# Substitutions in a minibinder against a Bordetella chaperone

The target is a type III secretion system chaperone from Bordetella.

Target sequence: MSTDSVARLRDWGSSLEQALGIPIVIDQNGMLALTTKGGNVFSVAPAPVPMGLIFTGILGMADETVPASTLRALLMVNMATSLSGMASVGVAPVTHEILLKLTWMPNETSWTEPAFTGVLIAFAEHVDALAAAVRDGELEPILALASVADPSVVASATNPTDVA

Starting binder: SPEFERVLNKAKSVALEYFGEVDPDVDKTLRSFVTYFMRKPRQAMNIIFELEDGSWLGIVLEKKDGKIVMSVNGKEVPIN

Predicted structure:
């Protein structure tokens, strides 16, 4: 973990506390853990590099109650960057949690409290949307958008006569 | 478990005080909050609710000396 990223998360946690008028606790490991409006858990941790934070949200558990088709759909969402933002979906190898992860590494001019607040809110909303979709099996509209967002995978592949 | 129910019931009591009722969505959210906190090795976890007047309710659960401690808007409250 980077000293700069630890210090900034602590500073921005204090700013959040002042803005909300309630204490916001960062644990002894430098991690901030919150629950979303939808009752889902996410955390923010300092990245191992300066000017970096790692957001991690729990979407559910990859147990026998989650169909393979749901997991497959989540993998397809990863290919639609505009839909998932800069975040990715995966399954934790030990706990089998279905996770949404964002490694946020802005440039110097975007390493600011307002930008952090915006990312925090947007990430929490994405966690809620995806966790609900996982729970309810309502991934079809997202899959349709993912297909449009990455149509070039087929590649305007080569006309055979264009072989170099 | 008896500990889970005590922590959850205290959290619901706090919500009742601030909202005047605990509707099903709040109940479900509090249940998830306590469940995730107790299942994970995490040492502290915050839940925040925006109130109708634009102020906030914040509940913090922490593990201190092997015990669960709850704070509401910065004030430690007894569980039980």
């Amino acid at each position: 973990m980077s000293t700069d990223s630890v210090a900034r998360l602590r500073d921005w946690g204090s700013s959040l506390e002042q803005a909300l008028g309630i204490p916001i606790v960062i644990d002894q490991n430098g991690m901030l853990a919150l629950t979303t409006k939808g009752g889902n858990v996410f955390s923010v941790a300092p990245a191992p590099v300066p000017m970096g934070l790692i957001f991690t949200g729990i979407l559910g558990m990859a147990d026998e109650t989650v169909p393979a088709s749901t997991l497959r759909a989540l993998l397809m969402v990863n290919m639609a960057t505009s839909l998932s933002g800069m975040a990715s979906v995966g399954v934790a190898p030990v706990t089998h949690e279905i996770l949404l992860k964002l490694t946020w590494m802005p440039n110097e001019t975007s390493w600011t409290e307002p930008a952090f607040t915006g990312v925090l809110i947007a990430f929490a909303e994405h966690v809620d949307a995806l966790a609900a979709a996982v729970r309810d099996g309502e991934l079809e509209p997202i899959l349709a958008l993912a297909s449009v967002a990455d149509p070039s995978v087929v590649a305007s592949a080569t006309n055979p006569t264009d072989v170099a | 478990s008896p500990e889970f129910e005590r922590v959850l019931n205290k959290a619901k009591s706090v919500a009742l005080e601030y909202f005047g009722e605990v509707d099903p969505d709040v109940d479900k959210t509090l249940r998830s909050f306590v469940t995730y906190f107790m299942r994970k090795p995490r040492q502290a976890m915050n839940i925040i609710f925006e109130l109708e007047d634009g102020s906030w309710l914040g509940i913090v659960l922490e593990k201190k000396d092997g015990k669960i401690v709850m704070s509401v808007n910065g004030k430690e409250v007894p569980i039980n």

All structures and changes in binding described here are computed predictions, and none has been confirmed by measurement.

## Mutant 1

Problem: R39Y replaces binder Arg39 in helix 2, which has no steady target contact. N46F replaces Asn46 in strand 1, which packs against target Leu34 and hydrogen-bonds to the backbone of target Val25, Ala33 and Thr35. Together they would impair recognition. True?

Solution: True, predicted recognition is severely impaired, and no reliable bound pose emerges. Losing the asparagine's side-chain hydrogen bonds is a plausible cause, though either substitution could contribute.

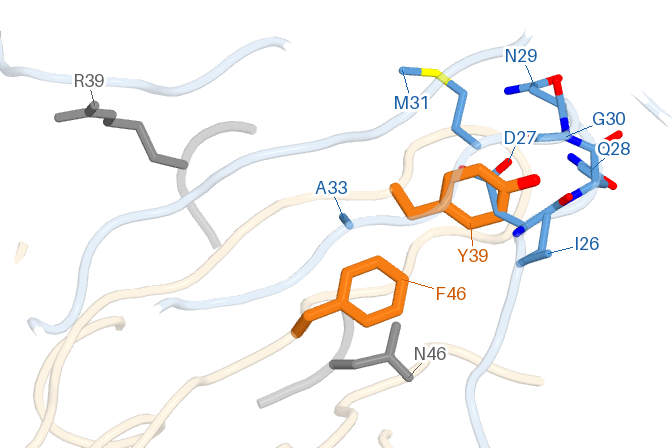
N46F and R39Y are overlaid on the earlier pose near target Asp27, Met31 and Ala33, with old side chains gray, new ones orange and target residues blue. Here and below, any dashes link polar atoms that lie close in one sampled model; the discussion ignores those that don't recur across predictions.

## Mutant 2

Problem: Binder Ala44, in strand 1, rests against target Val25. Does the A44R mutant retain less affinity than the best design so far?

Solution: Yes, it is predicted to retain far less, with no convincing bound arrangement. A long, charged arginine probably fits poorly beside this hydrophobic valine.

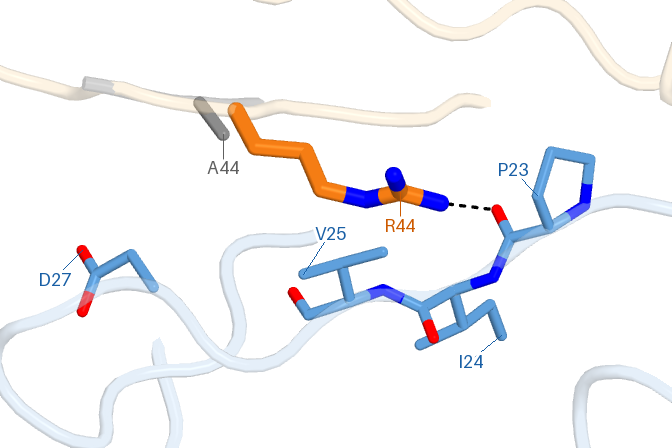
A44R is shown beside target Val25 and Asp27.

## Mutant 3

Problem: R42S changes a binder loop arginine that grazes target Met31, Ala33 and Ser43. N46V removes the amide that bonds to the target backbone. Should this mutant be considered a downgrade?

Solution: Yes, a large predicted downgrade, with no dependable pose. Valine's side chain cannot form hydrogen bonds, which may matter more than the loop change.

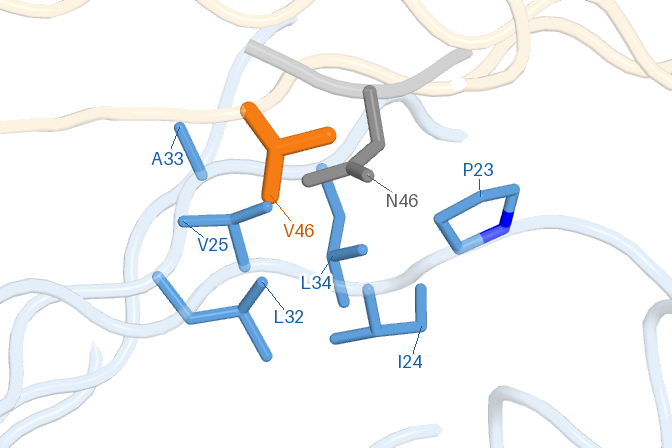
N46V is shown near target Val25, Ala33 and Leu34.

## Mutant 4

Problem: Binder Ser32, in helix 2, brushes target Gly39, while binder Trp56, in strand 2, lies against target Leu20 and Ile22. Do S32N and W56F make a weaker binder?

Solution: No, a stronger one is predicted, and both are carried forward. Phe56 keeps the hydrophobic contacts, and Asn32 hydrogen-bonds to the backbone of target Gly39. Binder Ile48 gains packing with target Ile24 and a backbone hydrogen bond to target Thr35. The smaller ring may let the binder settle closer, but neither substitution can be credited alone.

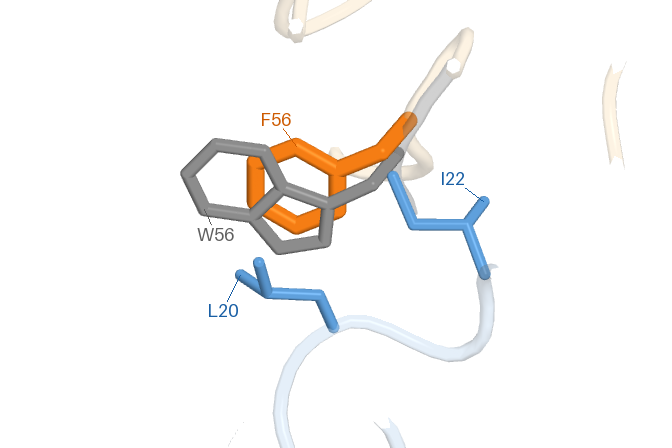
W56F is shown beside target Leu20 and Ile22.

## Mutant 5

Problem: Binder Arg39 now lightly touches target Met61 and Glu97, and binder Ala44 sits against target Val25 and Asp27. R39F with A44G would impair recognition. True?

Solution: True, modelled recognition falls sharply. Phe39 finds no steady contact, and Gly44 only skims the target. Binder Asn46 and Glu62 gain packing with target Val25, but binder Ile48 loses its backbone hydrogen bond. Glycine's flexibility may loosen strand 1, although R39F could share the blame.

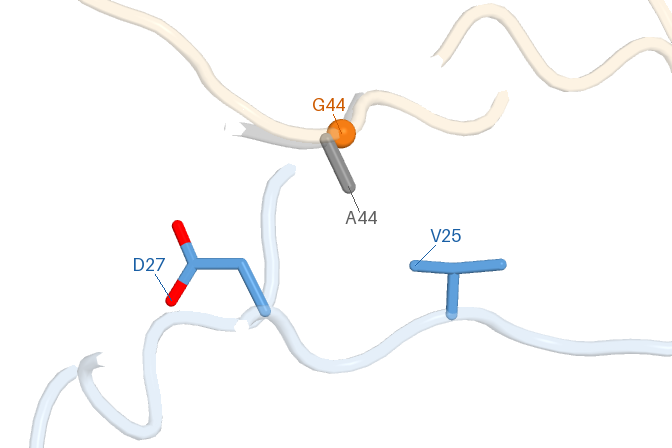
A44G is shown beside target Val25 and Asp27.

## Mutant 6

Problem: Binder Lys28, in helix 2, sits close to another positive residue, target Arg135. Does the K28F mutant retain less affinity than the best design so far?

Solution: No, it is predicted to hold more, and K28F is kept. Phe28 packs against target Gly39 and Arg135, while binder Arg39 and Ile48 gain packing with target Met61 and Leu20, respectively. Relief of charge repulsion is the likely benefit.

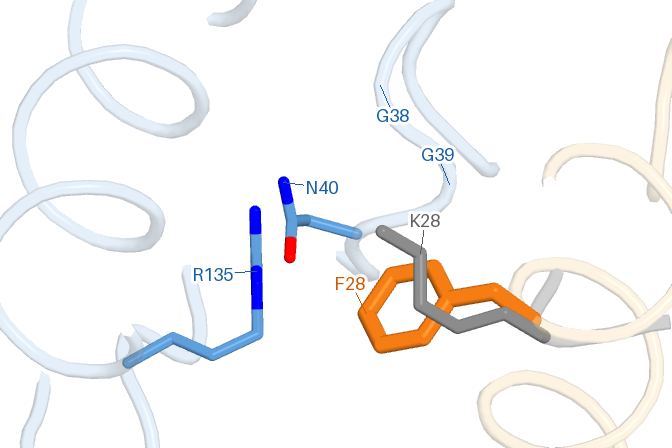
K28F is shown near target Gly39 and Arg135.

## Mutant 7

Problem: F28K returns lysine to where binder Phe28 meets target Gly39 and Arg135. N46L replaces binder Asn46, which packs against target Ile24 and Leu34 besides bonding to the target backbone. We would like to know whether this is a downgrade.

Solution: Yes, a steep one in the prediction, with no trustworthy pose. Renewed repulsion and lost hydrogen bonds could both contribute.

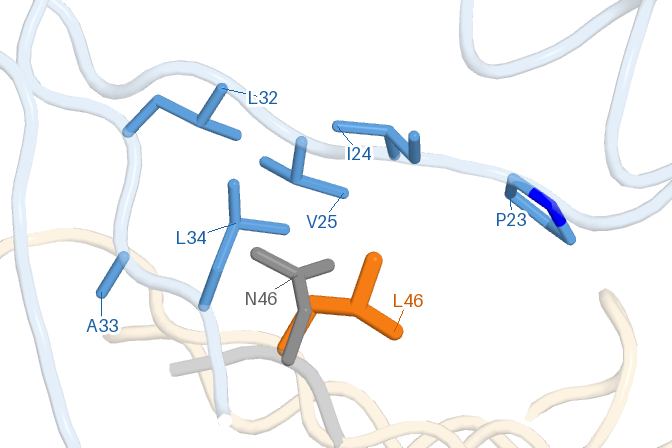
N46L is shown near target Ile24, Val25 and Ala33.

## Mutant 8

Problem: F28E puts an acid where binder Phe28 meets target Gly39 and Arg135, and N46Y swaps the backbone-binding amide for an aromatic ring. Does the pair weaken binding?

Solution: Yes, computed binding is much weaker, and the binder cannot be placed reliably. Glutamate might attract target Arg135, but bulky tyrosine at binder position 46 may outweigh any such benefit.

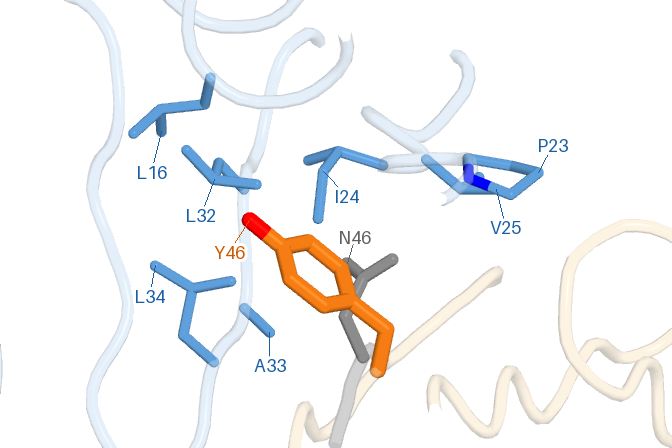
N46Y is overlaid on the earlier pose near target Leu16, Ile24 and Leu34.

## Mutant 9

Problem: Binder Asn46 reaches the backbone of target Val25 and Ala33 with its side chain. N46L alone would impair recognition. True?

Solution: True, predicted recognition is greatly impaired, and this substitution suffices to leave no credible pose. Leucine is close to asparagine in size, so the amide's hydrogen bonds appear to be what matters.

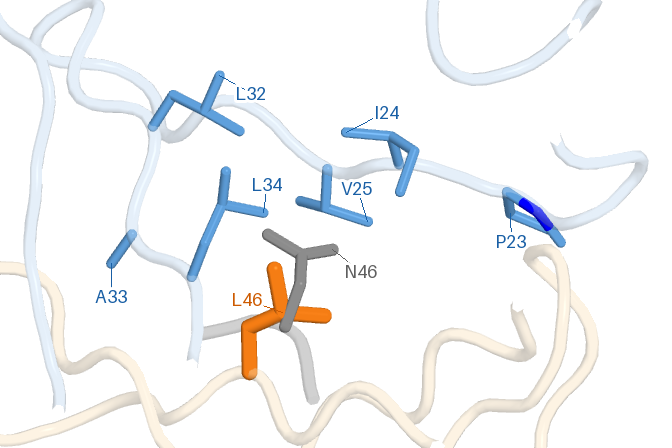
N46L is overlaid on the earlier pose near target Val25, Ala33 and Leu34.

## Mutant 10

Problem: Binder Phe33, in helix 2, presses against target Thr35. Does the F33A mutant retain less affinity than the best design so far?

Solution: No, it is expected to hold more, and F33A is carried forward. The new alanine only grazes target Thr35 and Val41. Binder Thr29, Tyr36 and Met45 gain packing with target Thr35, Ala33 and Leu34, respectively, while binder Ile48 loses its packing with target Leu20 and Ile24. Removing the ring may let neighbouring side chains approach the target strand.

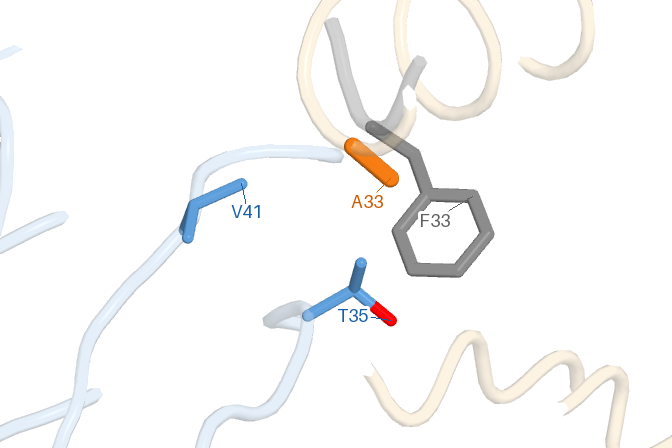
F33A is shown beside target Thr35 and Val41.

## Mutant 11

Problem: Binder Arg42 now just reaches target Asp27. Binder Met45, in strand 1, covers target Ala33, Leu34, Thr35 and Val41. Should R42F with M45L count as a downgrade?

Solution: No, the prediction is essentially a lateral move, and neither is kept. Phe42 packs against target Met31, Ala33, Val41, Ser43 and Ile58, whereas Leu45 retains only target Ala33 and Leu34. The gains and losses may cancel.

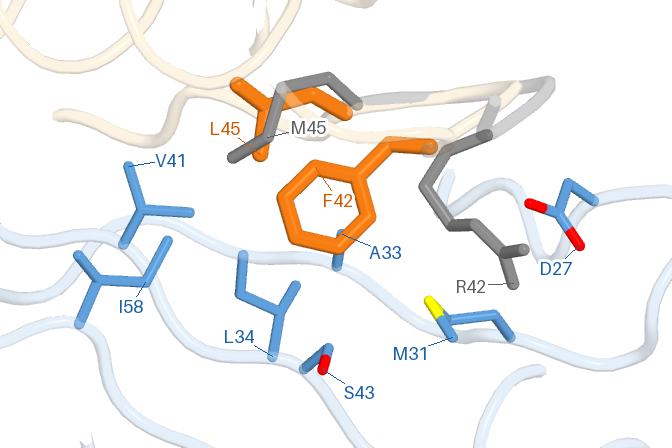
R42F and M45L are shown near target Met31, Ala33, Val41 and Ile58.

## Mutant 12

Problem: Binder Ala44 contacts target Val25, and binder Leu57, in strand 2, hardly reaches target Ile22. Do A44V and L57V make a weaker binder?

Solution: No, predicted binding is about unchanged, and the pair is set aside. Val44 packs against target Val25 and Asp27, while Val57 stays marginal. Binder Arg42 takes over the salt bridge to target Glu97 from binder Lys40. Position 44 apparently has room for a modest hydrophobic side chain.

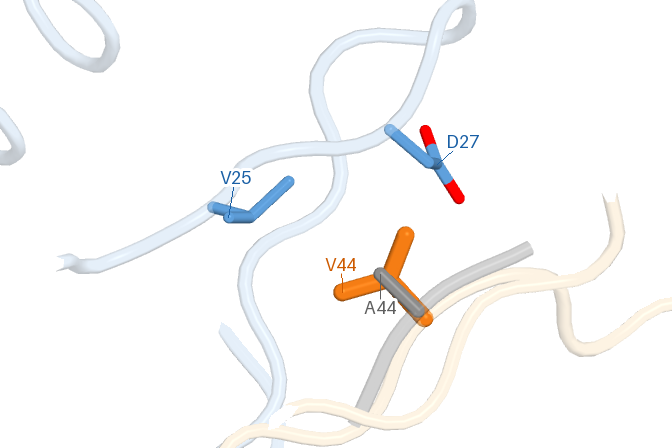
A44V is shown beside target Val25 and Asp27.

## Mutant 13

Problem: Binder Phe28 leans on target Gly39 and Arg135, and binder Ile47, in strand 1, on target Thr35. F28N with I47V would impair recognition. True?

Solution: Not true; modelled recognition stays roughly steady, and neither is adopted. Val47 keeps its contact, while Asn28 merely brushes target Gly39. This suggests that K28F helps more by removing a positive charge than by adding a ring.

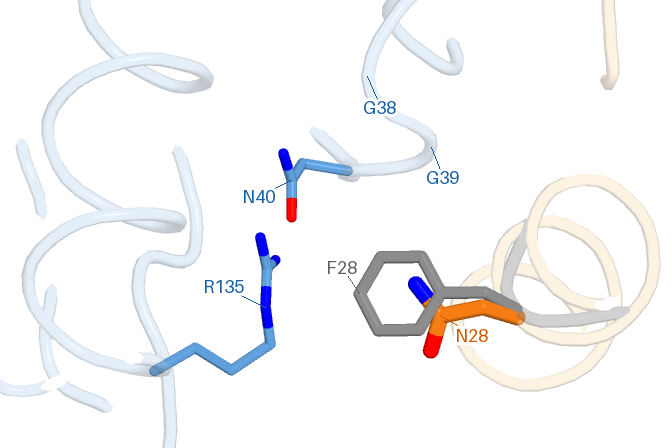
F28N is shown near target Gly39 and Arg135.

## Mutant 14

Problem: Binder Glu62, in strand 2, rests on target Val25, and binder Asn73, in a loop, skims target Ile22 and Pro23. Does a mutant with E62N and N73R retain less affinity?

Solution: No, predicted affinity is about the same, so the best design so far stands. Asn62 only grazes target Val25, and Arg73 keeps the same faint contacts. Both positions seem peripheral.

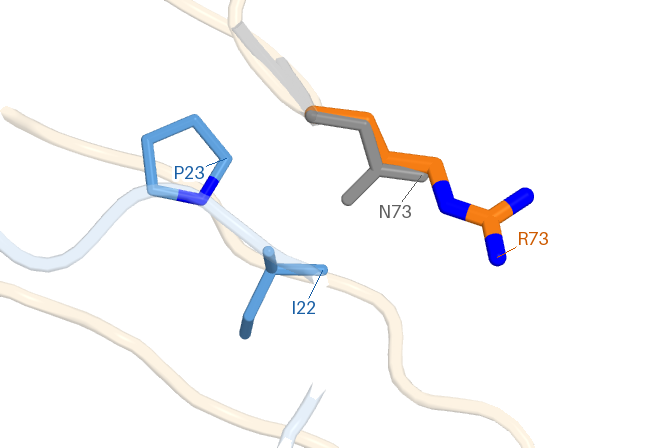
N73R is shown beside target Ile22 and Pro23.

## Mutant 15

Problem: Binder Ala33 lightly touches target Thr35 and Val41, and binder Gln43, in a loop, packs against target Asp27. We would like to know whether A33V with Q43L is a downgrade.

Solution: Yes, a major predicted downgrade, leaving no reliable pose. Branched valine may crowd the interface or strain helix 2, and leucine may suit an acidic neighbour poorly. The two effects cannot be separated here.

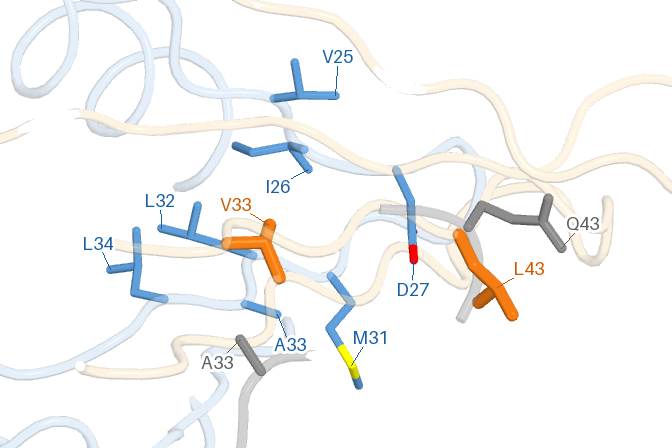
A33V and Q43L are overlaid on the earlier pose near target Val25, Asp27 and Met31.

## Mutant 16

Problem: Binder Asn32 hydrogen-bonds to the backbone of target Gly39. Does N32R make a weaker binder?

Solution: No, computed binding is essentially unchanged, and Asn32 stays. Arg32 only brushes target Gly39 and Val41. Binder Ala44 loses its packing with target Val25, and the salt bridge to target Glu97 passes from binder Lys40 to Arg42. The hydrogen bond at position 32 appears dispensable.

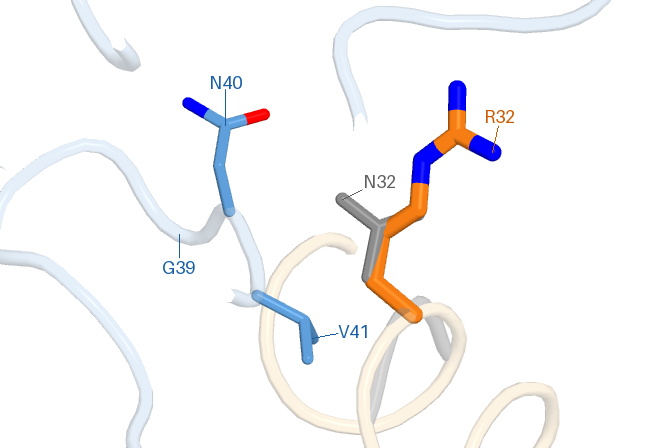
N32R is shown near target Gly39, Asn40 and Val41.

## The best design

Mutant 10 is the best overall. It carries K28F, S32N, F33A and W56F and is predicted to bind far better than the starting design.

Final binder: SPEFERVLNKAKSVALEYFGEVDPDVDFTLRNAVTYFMRKPRQAMNIIFELEDGSFLGIVLEKKDGKIVMSVNGKEVPIN

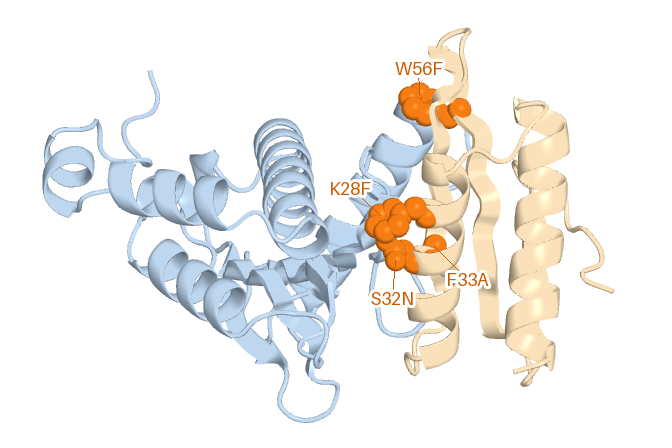
The final complex is shown with the target pale blue, the binder pale orange and the side chains that differ from the start as orange spheres.

## What this target wants from a binder

The predictions favor a binder whose strand 1 pairs with the target backbone at Ala33 and Thr35. Binder Asn46 anchors this pairing, with its amide bonded to the backbone of target Val25 and Ala33. Every mutant lacking it fares far worse, although only leucine is tested alone.

Around this polar anchor, the favored designs pack hydrophobic side chains. Binder Tyr36, Met45 and Ile47 cover the target strands, while binder Ile48 and Phe56 meet the patch at target Leu20 and Ile22. Beside target Val25, binder position 44 suits alanine or valine.

The predictions also favor an uncharged residue at binder position 28, facing target Arg135, and a small alanine at binder position 33. A nearby lysine or arginine supplies a salt bridge to target Glu97. Binder positions 32, 42, 62 and 73 appear more tolerant.

The computed outcomes argue against replacing binder Asn46, or placing lysine at 28 or arginine at 44. R39F with A44G and A33V with Q43L are also disfavored, with the evidence applying to each pair as a whole.